Client: The target is a CopG family ribbon-helix-helix protein from Hymenobacter: MIQTMERFYLYLMKKEKTERTGKKQVGLEVTVEEKELAEKVAKERGLGFSALVRLLIKDEARRLGIL

My starting minibinder is: SEKDFFRVIMEELSKVLIAVQADKGVKDEESLDRVFSKELRELNSIALKIIEKLVEKEGKNLSEKEKKNLVDKKMDRYDDAAIPLREFLLEDLQ

Here is the predicted structure of the unmutated complex.
Amino acid sequence: MIQTMERFYLYLMKKEKTERTGKKQVGLEVTVEEKELAEKVAKERGLGFSALVRLLIKDEARRLGIL
Amino acid sequence: SEKDFFRVIMEELSKVLIAVQADKGVKDEESLDRVFSKELRELNSIALKIIEKLVEKEGKNLSEKEKKNLVDKKMDRYDDAAIPLREFLLEDLQ
């Protein structure tokens, strides 16, 4: 438990440092229905919309073998 | 300060970590995501309140609109930290 928390702290600190400075804003055009669905999905995941999109992109990249 | 914000991230997301690892029903990605999402949803209101307090303390000279935008940005960073936590838990599951 404590050792696992220390491993997570180190992992997150490394990820936070690397990713914090690399974000760029992009625009998306979606239908009203798509926006409402995205908000429901984000709520179900416990994430904001932007974080959800980043998660889903990573998941799809993994399934495609790009990651 | 950034130090105080990072501490909030670590403290709140550590609760999610502990809860997911303690859940014996977590066996694969689907069950991991179900439990992870449940725990994250339950802690989001607490994280939001702590972030709101930080912004009030550090942004006394900001307008209400500016404070709202700063809270939103910090919540996005909090949510964004959940992604590497999920990755960590997935790797640990395998």

Consultant: Every structure and binding effect we discuss is predicted by computation rather than measured.

Client: Is predicted binding better after M10W and N44R in the binder, or not?

Consultant: Better, yes. In binder helix 1, W10 keeps the target's F8 and Y9 and reaches M5 in place of L12. In helix 2, R44 retains the hydrogen bond to the target's G46 backbone and also lies against G46 and L47. Both larger side chains plausibly bury more surface, though neither can take sole credit. This variant becomes the template, the design that further substitutions build on.

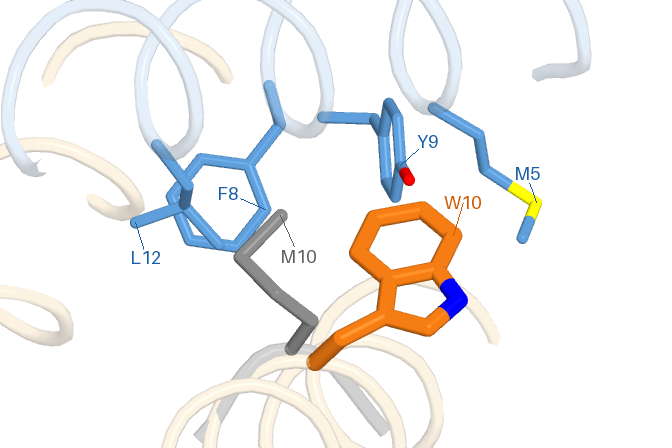
M10W beside the target's M5, F8, Y9 and L12, with the old side chain gray, the new one orange and target residues blue. In every panel, a dashed line is a polar contact in that particular model; some don't hold up in repeat predictions, and the text doesn't count them.

Client: What is the net effect of adding S14E and R44M?

Consultant: A large predicted loss. E14 settles against the target's M5, which serine only grazed, putting a charge beside a greasy side chain. M44 still touches the target's G46 and L47 but cannot donate the backbone hydrogen bond. Either could be costly, and the template stays.

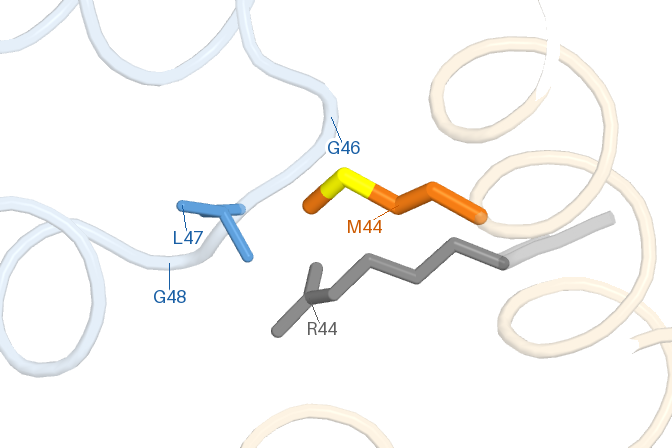
R44M with the target's G46, L47 and G48.

Client: Which way does binding move with F88M?

Consultant: Upward: it is predicted to improve. In binder helix 3, M88 meets the same target residues as phenylalanine: R7, F8 and Y11. The contacts alone don't explain the gain, though a flexible chain may fit among them more easily than a rigid ring. This is the new template.

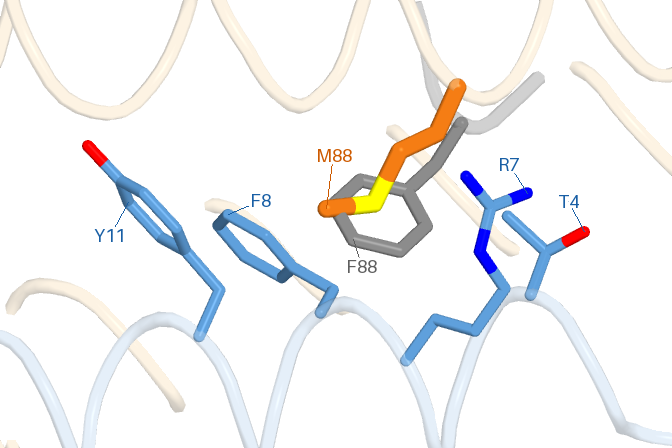
F88M with the target's T4, R7, F8 and Y11.

Client: What does D79M do to binding?

Consultant: Decline, and a steep one, as modelled. The binder's D79 hydrogen-bonds to the target's G48 backbone and touches L47 and A51; methionine keeps only L47. Nearby, the binder's D76 loses its salt bridges to the target's K23 and R54. The aspartate seems to anchor this stretch of helix 3.

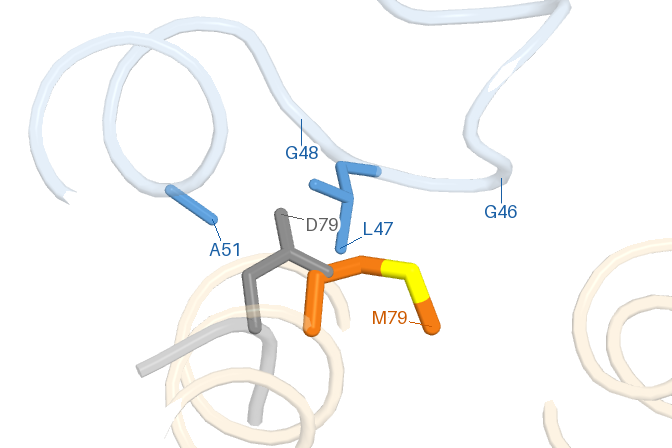
D79M with the target's G46, L47, G48 and A51.

Client: Is binding better after D92E?

Consultant: Not better; the prediction is about unchanged. Near the binder's C-terminus, D92 hydrogen-bonds to the target's T4, while the longer glutamate only brushes it. That bond apparently matters little, and the template keeps D92.

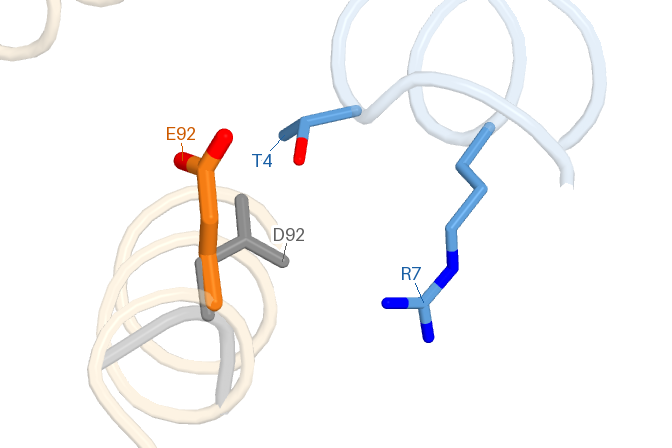
D92E with the target's T4 and R7.

Client: What is the net effect of R86Y?

Consultant: A net loss in predicted binding. Tyrosine preserves the contact with the target's L55 and ends the repulsion from its R45 and R62, but gives up the salt bridge to its D59. That pairing seems to outweigh the crowding of positive charges.

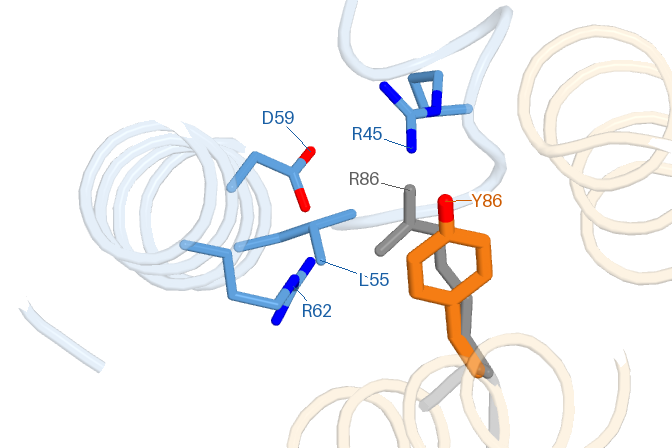
R86Y with the target's R45, L55, D59 and R62.

Client: In which direction does S37M take binding?

Consultant: Downward, in the prediction. In the template, S37 on helix 2 hydrogen-bonds to the target's R45. Methionine rests against both E44 and R45 there but loses the bond, probably a poor trade on such a charged surface.

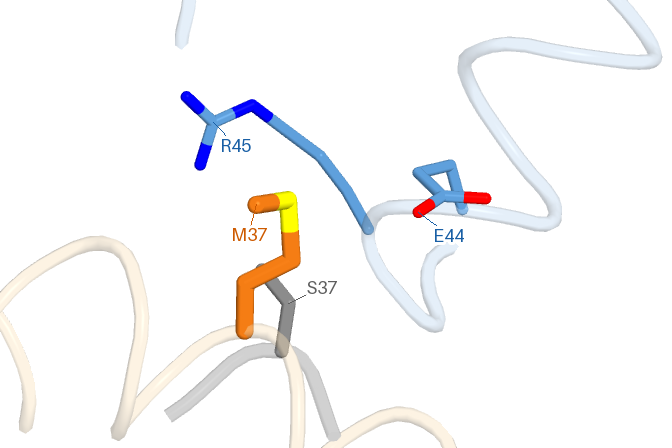
S37M with the target's E44 and R45.

Client: A verdict on the binding consequence of R41F?

Consultant: Decline, computationally. The binder's R41 holds the target's E44 through a salt bridge and a backbone hydrogen bond. Phenylalanine can make neither and leans on the target's K43 instead, which appears insufficient to compensate.

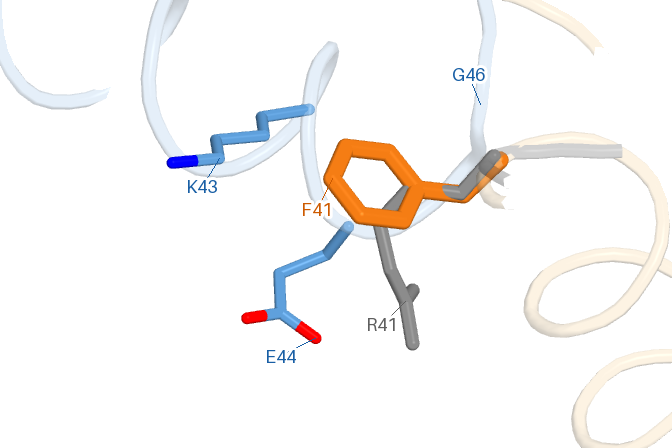
R41F with the target's K43, E44 and G46.

Client: Does L89Y make binding better, or not?

Consultant: Not. It's predicted to be worse. Tyrosine sits against the target's T4, which leucine hardly reaches, while the binder's L40 loses the target's L47. The local contacts don't explain the drop; the larger ring may shift how the binder sits.

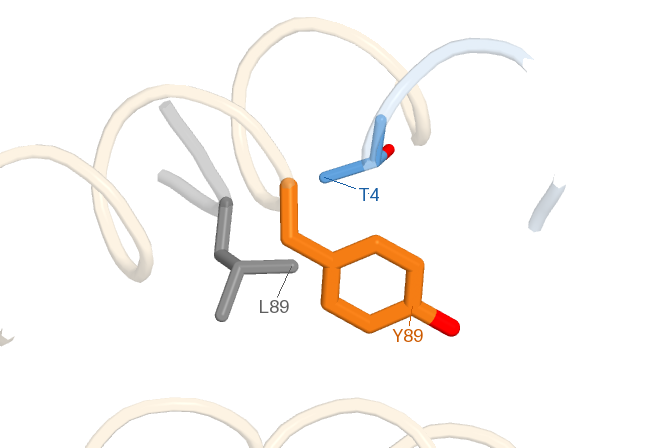
L89Y with the target's T4.

Client: What is the net effect of F6S?

Consultant: A computed loss. The binder's F6 spreads across the target's L12, K15 and E16, whereas serine only skims E16. The ring presumably covers the leucine and the carbon stems of its charged neighbours, which serine is too small to do.

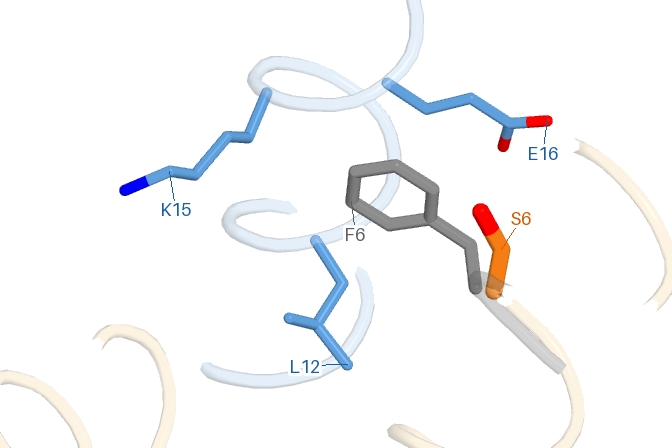
F6S with the target's L12, K15 and E16.

Client: Which way does binding go with P84L and R86N together?

Consultant: Downward: modelled binding deteriorates. L84 lacks proline's contact with the target's Y11, and N86 loses the bridge to its D59 and most of the contact with L55. This fits the R86Y result, although either substitution could contribute.

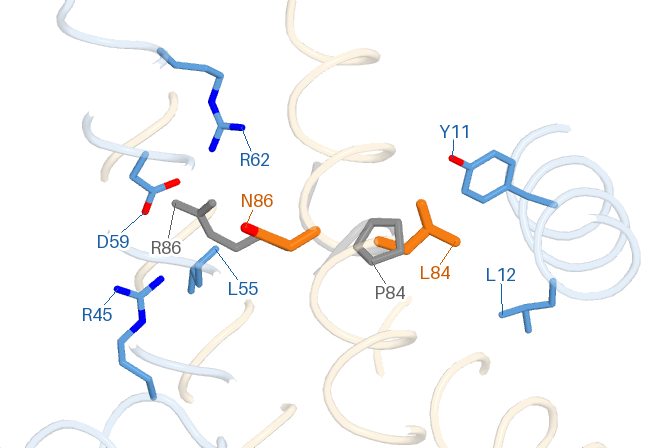
P84L and R86N with the target's Y11, L12, R45, L55, D59 and R62.

Client: What is the effect of E87D?

Consultant: None to speak of is predicted. The shorter acid still pairs with the target's K58 and R62, although it also comes near the like charge of its D59. Side-chain length seems unimportant here, and E87 stays.

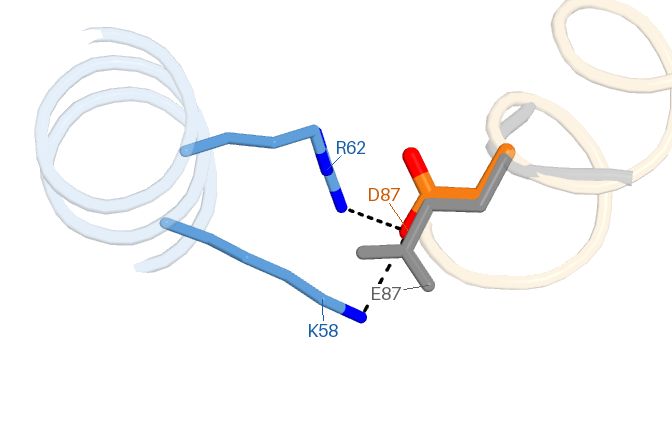
E87D with the target's K58 and R62.

Client: Is binding better after W10M and M88F?

Consultant: No, it's predicted to be far worse. Both restore starting residues. In this template W10 spans the target's M5, F8, Y9 and L12, while methionine reaches only F8 and Y9. F88 keeps the target's F8 and gains T4, but loses R7 and Y11. Since position 88 alone has already made a difference, tryptophan's share remains uncertain.

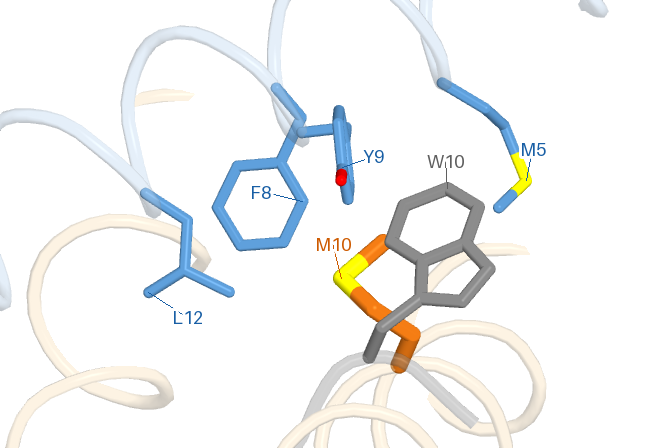
W10M with the target's M5, F8, Y9 and L12.

Client: What is the net effect of E29Y with I83W?

Consultant: A net loss is expected. Y29 removes a repulsion from the target's D59 but scarcely touches it. W83 extends beyond the target's L55 to K58, D59 and R62. A bulky ring may hinder those charges from pairing with water or other residues, but the substitutions can't be separated.

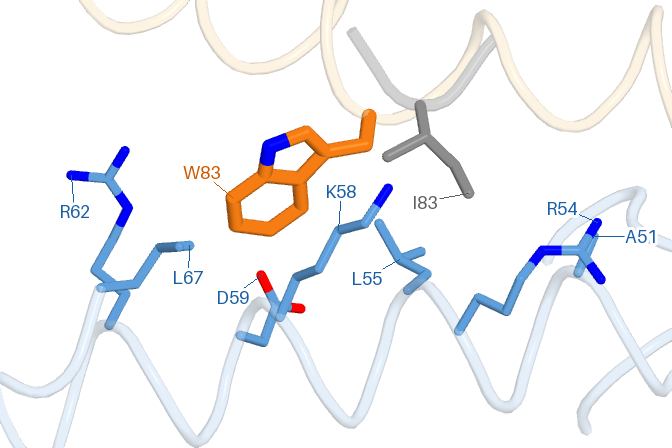
I83W with the target's A51, R54, L55, K58, D59, R62 and L67.

Client: In which direction do F6K and M88F move binding?

Consultant: Sharply downward, by prediction. K6 finds no lasting partner, abandoning the target's L12, K15 and E16. F88 retains the target's R7, F8 and Y11 and adds T4. Earlier variants suggest that both losing the ring at 6 and restoring it at 88 are unfavorable.

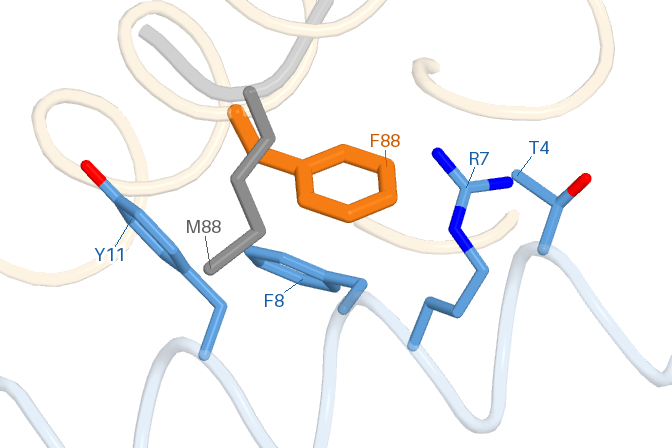
M88F with the target's T4, R7, F8 and Y11.

Client: A verdict on E29A with E87F?

Consultant: Neutral, roughly, in the model. A29 withdraws from the target's D59, removing the repulsion. F87 exchanges salt bridges with the target's K58 and R62 for contact along K58, D59 and R62. Gains and losses may cancel, or neither position may matter much. The template stays.

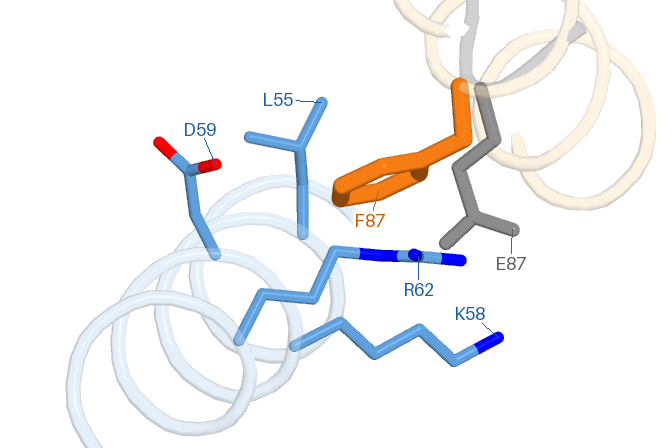
E87F with the target's L55, K58, D59 and R62.

Client: Is binding better after P84K, or not?

Consultant: Better, yes, as predicted. Lysine keeps proline's contact with the target's Y11, and the binder's neighbouring I83 gains the target's L47 and A51. Replacing proline may relax helix 3, but leucine, alongside R86N, brought no gain, so keeping Y11 within reach may also matter. This variant becomes the template.

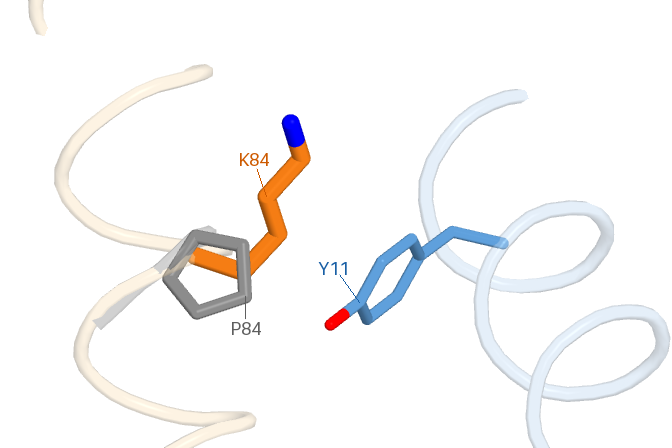
P84K with the target's Y11.

Client: Which design is best overall?

Consultant: That one, carrying M10W, N44R, F88M and P84K. It is predicted to bind far better than the start, with a confidently modelled interface.

Its sequence is: SEKDFFRVIWEELSKVLIAVQADKGVKDEESLDRVFSKELRELRSIALKIIEKLVEKEGKNLSEKEKKNLVDKKMDRYDDAAIKLREMLLEDLQ

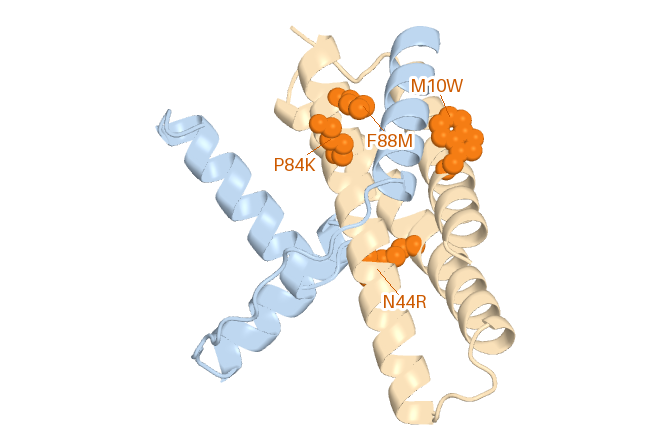
The whole final complex, with the target pale blue, the binder pale orange and side chains that differ from the start as orange spheres.

Client: So what does this target want from a binder?

Consultant: The predictions favor hydrophobic cover for the target's M5, F8, Y9, Y11 and L12. The binder supplies it with aromatic F6 and W10, flexible M88 and probably the stem of K84, supported by L13, L17 and L85.

Around the target's E44 to G48, they favor matched polar groups: a small hydrogen-bonding residue at binder position 37, arginines at 41 and 44, and aspartate at 79. The case for W10 and R44 rests on paired substitutions. Further along, the binder's R86 pairs with the target's D59, I83 covers L55, and D76 and D80 meet K23 and R54. Binder positions 87 and 92 look more tolerant.

The predictions argue against shrinking the binder's F6, returning a ring to 88, or trading the polar interactions at 37, 41, 79 and 86 for hydrophobic bulk. Larger rings at 89 and, less certainly, 83 also fare worse despite touching more of the target.